# Editing a nanobody against a DUF3067 family protein

The target was a DUF3067 family protein from the green algal class Trebouxiophyceae, and the sequence used may represent one domain of it.

Target sequence: MEKARLRLSRTFETPSISGQELRDLIVEKWGRSYDTRLHKRGQRMYLQIMWKFLEQRSFHLNENEYQAQLDAVAEYLTLWRVGPTVRAAIRSAPPRGPGYTGGGGARAVSIPLDVQVDGARSGEWDSF

Starting nanobody (VHH): EVQLVESGGGLVQAGGSLRLSCVASGIISFMVGMAWYRQPPGNERDWVATILAVTTSYADSVKGRFTVSRDNAKNTLYLQMNSLEPEDTATYYCWDINNRIWGQGTLVTVSS

The target site centred on a helical stretch from E65 to W80. Around it lay the strand residues T36 to L38 and M45, the loop residues D35 and L61, and the C-terminal segment from E124 to F128. Residues are numbered sequentially along each chain, without an antibody numbering scheme.

All structures and effects described here came from a prediction model and may not reflect real binding. Each design was built from and compared with the reference, the best design up to that point, which at first was the starting nanobody.

## Design 1: F30N

In the binder's CDR1, F30 lay against target L38, M45, Y76, W80 and D126. Changing it by F30N had no net effect on predicted binding. N30 only grazed target Y76, E124 and S127, but the pose shifted and binder V32, W95 and I97 found new contacts, which may have compensated.

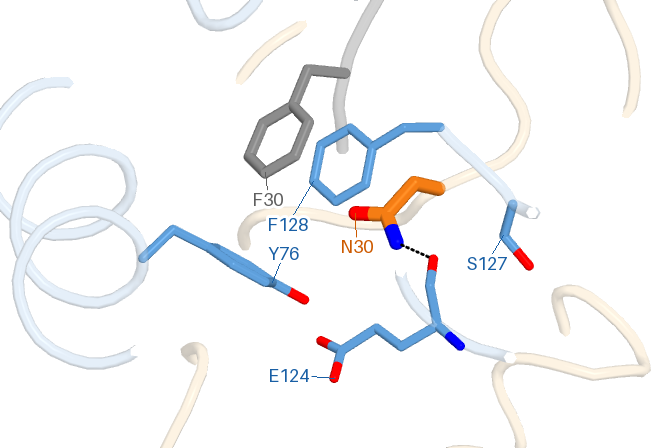
F30N near target Y76, E124, S127 and F128, with the old binder laid onto the new pose (old side chain gray, new one orange, target residues blue). In every panel, a dashed line is a polar contact in that particular model; the text goes by what most predictions agree on, which may be fewer bonds.

## Design 2: F30D/L52F

This design replaced binder F30 along with L52, a CDR2 residue resting on target D71, A72 and E75. For the F30D/L52F variant, predicted binding strength shrank. No reliable pose emerged. A charge in a largely hydrophobic patch and a ring against the helix were both possible causes.

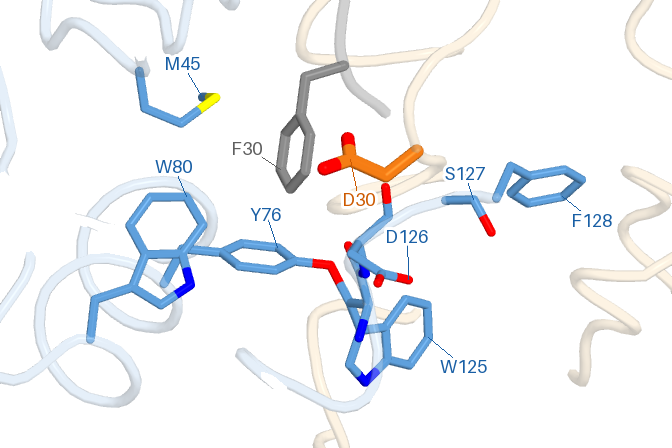
F30D overlaid on the reference pose, near target M45, Y76, W80 and W125.

## Design 3: S29T

Binder S29, in CDR1, had no consistent contact with the target. The S29T change was neutral for modelled binding. T29 just brushed target K40, E124 and W125, suggesting that a methyl group at this edge had little to engage.

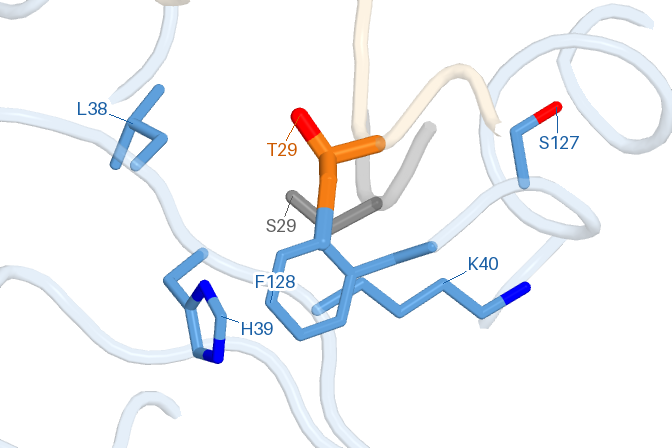
S29T near target L38, H39 and K40.

## Design 4: F30Y

F30Y added a hydroxyl to the binder ring that sat among target L38, M45, Y76 and W80. Its predicted influence on binding was neutral. The pose moved, Y30 leaned on target F128 instead, and binder R70 left target W125. As with asparagine, an alternative arrangement apparently served about as well.

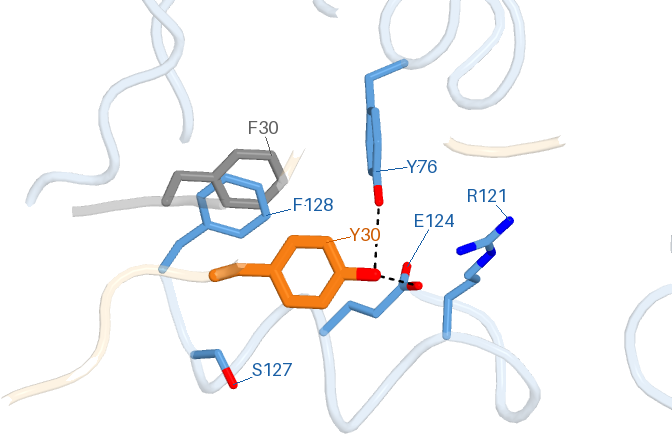
F30Y near target Y76, E124 and F128, with the old binder laid onto the new pose.

## Design 5: A53W/I97K

Binder A53, in CDR2, touched target Y76 and hydrogen-bonded to E75 through its backbone, while binder I97, in CDR3, contacted target Q69 and A72. With A53W/I97K, predicted binding was impaired. The complex could not be modelled with confidence, leaving open whether the bulk, the charge or both were responsible.

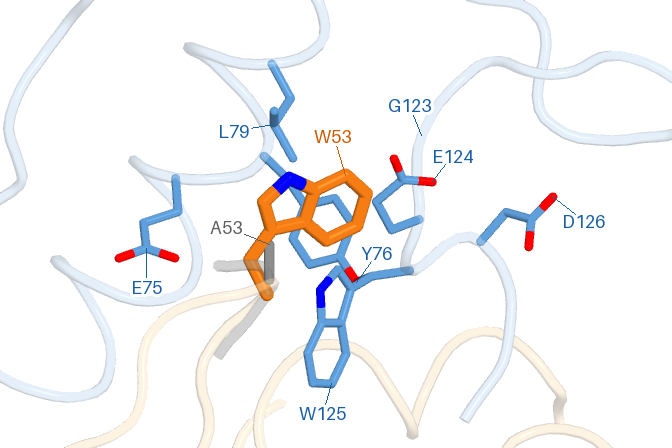
A53W overlaid on the reference pose, near target E75, Y76, L79 and W125.

## Design 6: A53L

Here binder A53, beside target E75 and Y76, was edited alone. For the A53L variant, computed binding strength persisted. L53 reached target Y76, L79 and W125, but its backbone bond to E75 was gone, so added hydrophobic contact may have balanced a polar loss.

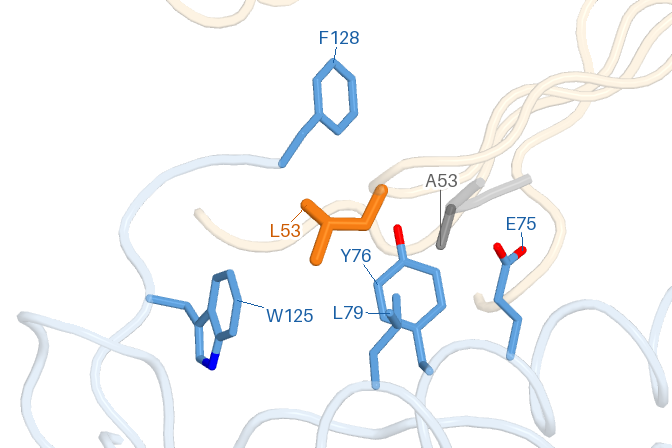
A53L near target E75, Y76, L79 and W125.

## Design 7: L52F/R100G

Binder L52 lay on the target helix. Binder R100, in CDR3, formed a salt bridge with target D35 and hydrogen bonds with H60 and the T36 backbone. The L52F/R100G change hurt predicted binding, and the pose was uncertain. Glycine could supply none of arginine's side-chain bonds, but its effect was not separable from that of L52F.

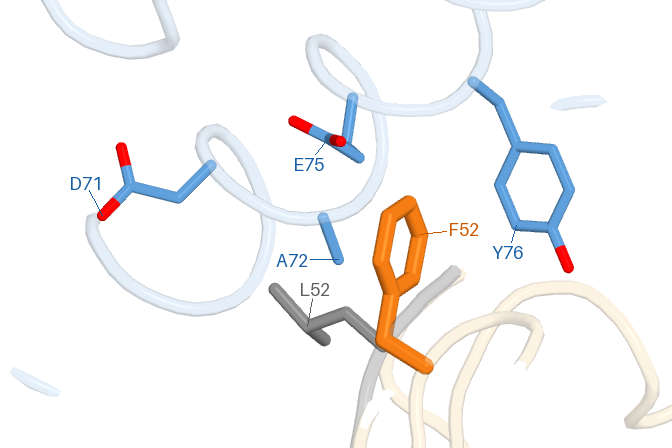
L52F near target D71, A72, E75 and Y76.

## Design 8: N98A

Binder N98, in CDR3, touched target L38 and hydrogen-bonded to its backbone. N98A was predicted to disfavor binding and gave no dependable pose. Alanine was probably too short to keep hold of the target strand by either packing or hydrogen bonding.

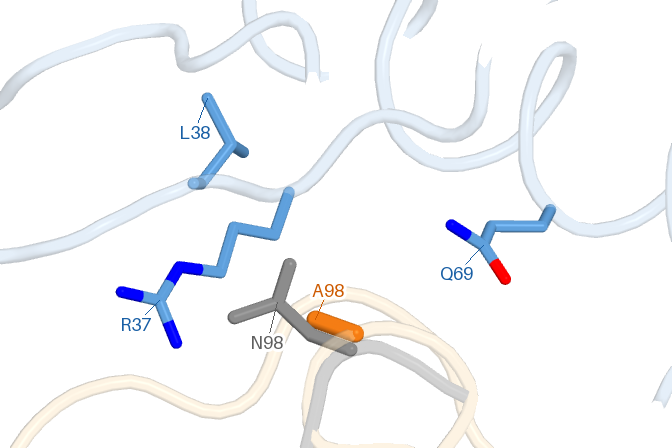
N98A near target R37, L38 and Q69.

## Design 9: L52F

Binder L52, which contacted target D71, A72 and E75, was now changed alone by L52F. Predicted binding was impaired, again without a trustworthy pose. A rigid ring may fit poorly against this acidic stretch of helix. This edit could have been enough to explain designs 2 and 7.

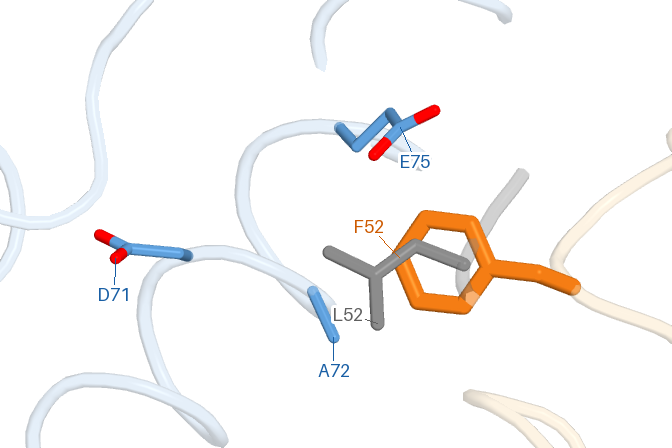
L52F near target D71, A72 and E75.

## Design 10: S29Q/N98L

Binder S29 was largely free of the target, whereas N98 held target L38. For the S29Q/N98L variant, predicted binding strength stayed about the same. Q29 grazed target E124, and L98 still touched L38 without the hydrogen bond. The pose shifted, taking binder F30 off target Y76 and W80. Unlike alanine, leucine may have been large enough to retain the strand.

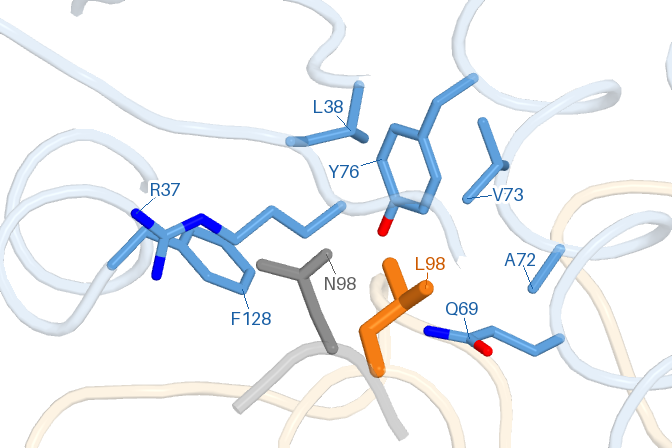
N98L near target R37, L38, Q69 and V73.

## Design 11: I51F/L52F

In the binder's CDR2, I51 made no regular target contact, while L52 met target D71, A72 and E75. The I51F/L52F change hurt modelled binding and left the pose unresolved. Since L52F did this alone, the result showed only that I51F did not rescue it.

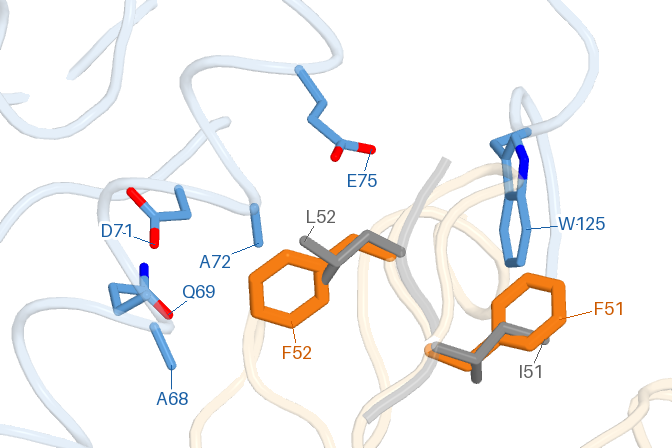
I51F/L52F overlaid on the reference pose, near target D71, A72 and E75.

## Design 12: N98Q

N98Q lengthened by one methylene the binder amide that bonded to the backbone of target L38. This strongly favored predicted binding. Q98 kept that bond, touched target R37, L38 and Q69, and also hydrogen-bonded to Q69. Nearby, binder R100 moved its packing from target H60 to L61, and I97 left A72. The extra reach probably let one residue link the target's strand and helix. This design became the reference.

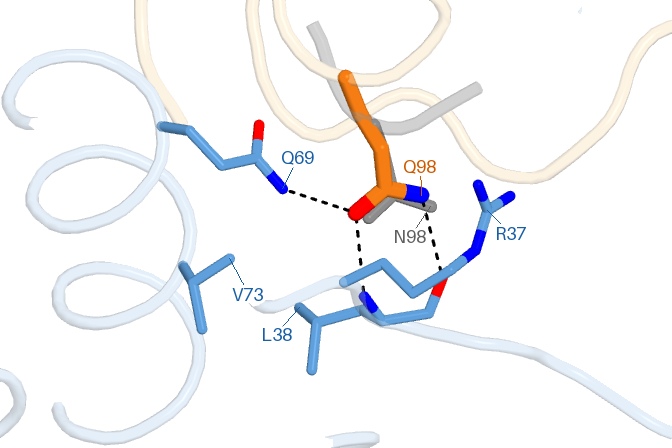
N98Q near target R37, L38, Q69 and V73.

## Design 13: T55Y/Q98N

Binder T55, in CDR2, hydrogen-bonded to target E75 through backbone and side chain, and Q98 spanned target L38 and Q69. With T55Y/Q98N, predicted binding was severely impaired. N98 lost Q69, Y55 made no lasting contact, and the shifted pose drew binder L52 and A53 away from E75. Undoing N98Q likely explained much of the drop, though T55Y may have added to it.

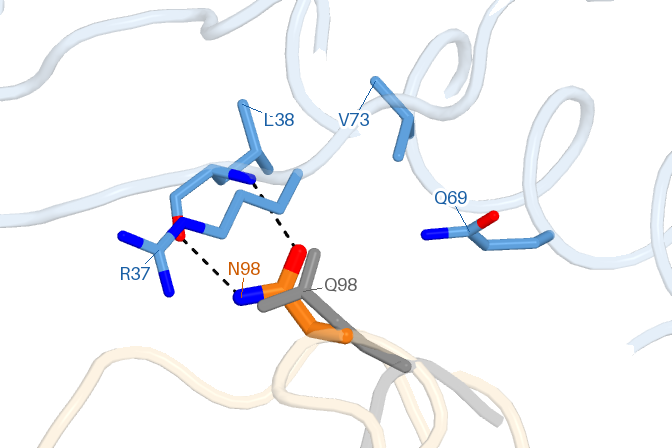
Q98N near target R37, L38, Q69 and V73.

## Design 14: V32Y

Binder V32, in CDR1, nestled against target L38, A72 and Y76. For the V32Y variant, predicted binding strength fell sharply. Y32 only skimmed Y76, and binder Q98 lost its packing against target R37 and L38 and its bond to Q69. Tyrosine was probably too large for the space and disturbed the neighbouring CDR3.

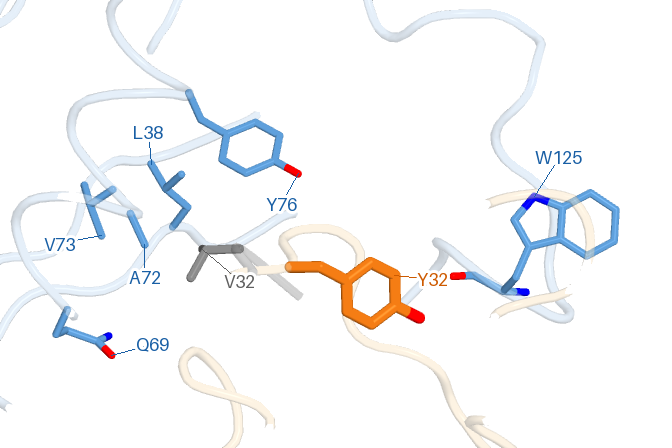
V32Y near target L38, Q69, A72 and Y76.

## Design 15: L52R/A53S

In the reference, binder L52 touched target A72 and E75, while A53 touched E75 and Y76 and bonded to E75 through its backbone. The L52R/A53S change helped predicted binding. R52 lay along target D71, A72 and E75 and formed a salt bridge with E75. S53 kept the backbone bond and added a side-chain hydrogen bond to the same glutamate. A flexible cation and a small hydroxyl both plausibly suited this acidic patch, though neither was tested alone. This design became the reference, carrying N98Q forward.

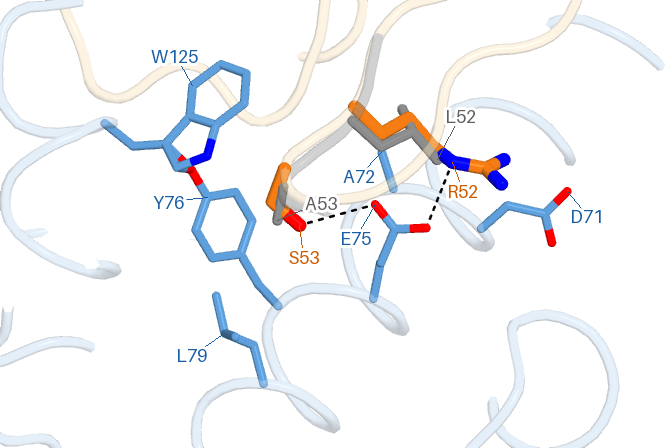
L52R/A53S near target D71, A72, E75 and Y76.

## Design 16: W95Y

Binder W95, at the base of CDR3, had no stable target contact in the reference. W95Y strongly disfavored modelled binding. Y95 grazed target L61, and binder I97 lost target A68. These small changes did not explain so large an effect.

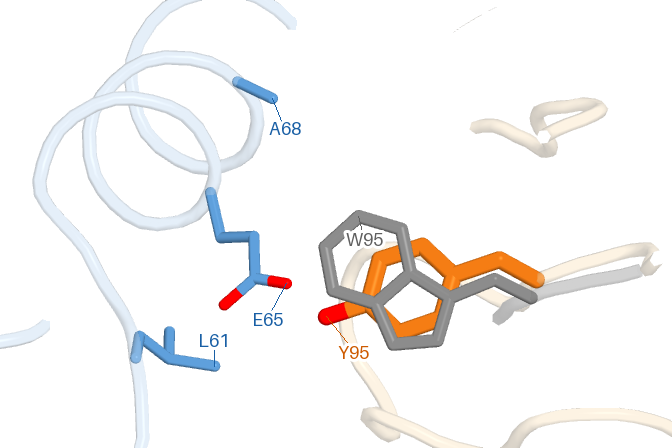
W95Y near target L61, E65 and A68.

## Design 17: W95H

The same binder tryptophan, with no steady target partner, was changed by W95H. Predicted binding was heavily impaired. H95 did not engage the target, and binder I97 again lost target A68. That both smaller rings had this effect suggested that tryptophan supported the shape of CDR3.

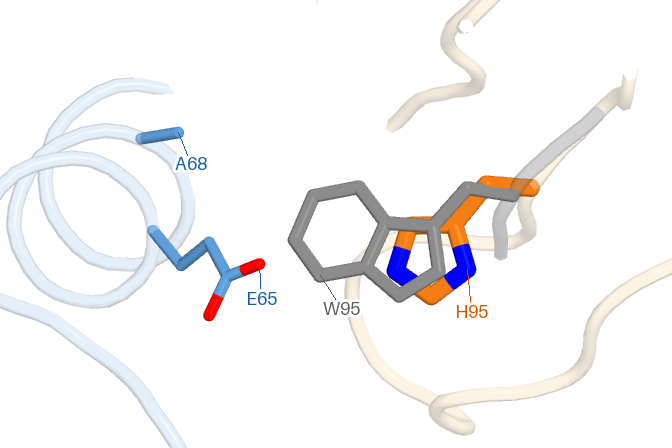
W95H near target E65 and A68.

## Design 18: F30L/N99D

Binder F30 contacted target L38, M45, Y76 and W80, and binder N99, in CDR3, lightly touched target R37. For the F30L/N99D variant, computed binding strength shrank greatly. D99 gained a salt bridge with R37, and L30 met L38, W80 and F128. However, the pose shifted, and binder M31, T55 and I97 lost packing against target W125, E75 and A68, respectively. Those losses may have outweighed the salt bridge, but neither edit could be singled out.

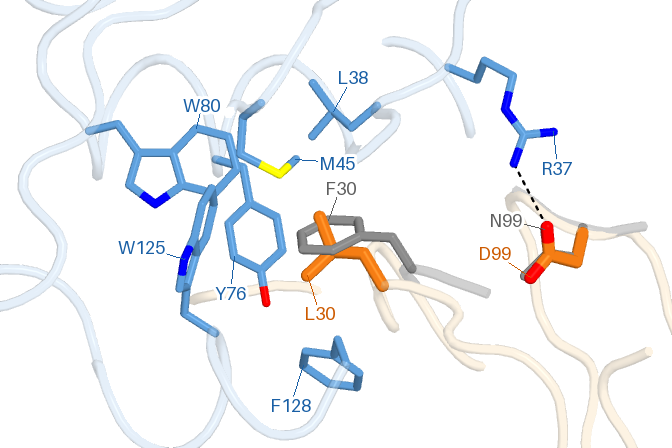
F30L/N99D near target R37, L38, M45, Y76 and W80.

## Design 19: S53N/R100T

Binder S53 hydrogen-bonded to target E75, while binder R100 paired with target D35 and touched L61. The S53N/R100T change greatly hurt predicted binding. N53 merely brushed target Y76 and L79, and binder V54 and T55 also lost hydrogen bonds to E75. T100 touched target H60 but could not replace the salt bridge. Either acidic anchor may have mattered, since both were weakened together.

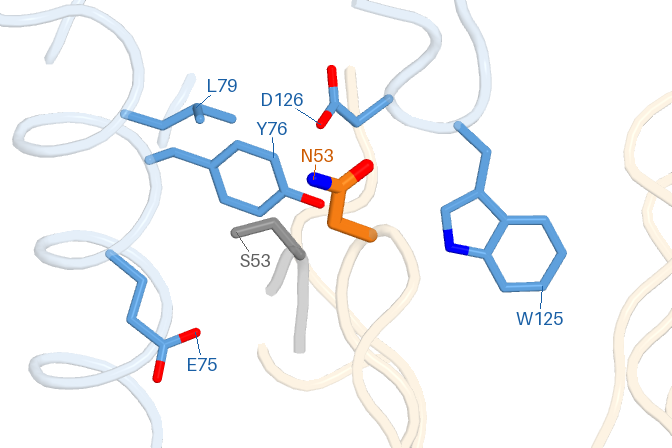
S53N near target E75, Y76 and L79.

## The resulting nanobody

The best design overall was design 15, which differed from the start by L52R/A53S/N98Q. Its interface was modelled with confidence, and its predicted binding was far better than that of the starting nanobody.

Final sequence: EVQLVESGGGLVQAGGSLRLSCVASGIISFMVGMAWYRQPPGNERDWVATIRSVTTSYADSVKGRFTVSRDNAKNTLYLQMNSLEPEDTATYYCWDIQNRIWGQGTLVTVSS

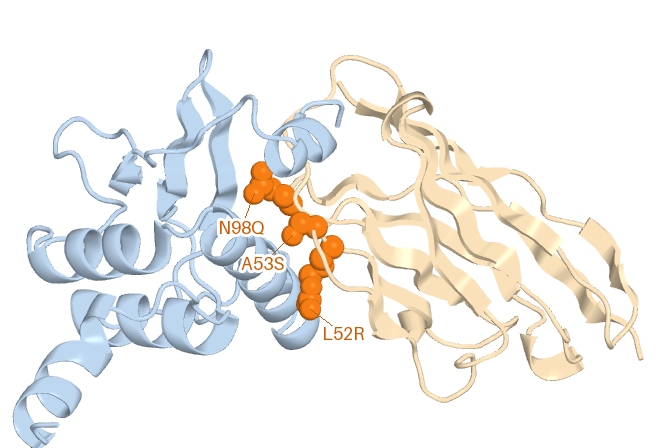
The whole final complex, with the target pale blue, the binder pale orange and the side chains changed from the start as orange spheres.

## What this target wants from a binder

Most clearly, the predictions favored glutamine at binder position 98, an amide long enough to connect the backbone of target L38 with Q69. They also favored surrounding target E75 with a positive charge and hydrogen-bond donors, supplied by binder R52, the hydroxyls of S53 and T55, and the CDR2 backbone.

The preferred model kept a compact hydrophobic V32 against target L38, A72 and Y76, and the large W95 as a likely support for CDR3. It also paired binder R100 with target D35, although that arginine was never edited alone. Binder F30 covered the target's hydrophobic patch of L38, M45, Y76 and W80, but asparagine and tyrosine were tolerated there in the starting design.

The predictions argued against phenylalanine at binder position 52, tyrosine at 32, smaller rings at 95 and alanine at 98. They also gave no support to adding a contact, even a salt bridge, when it came with a loosening of the surrounding interface.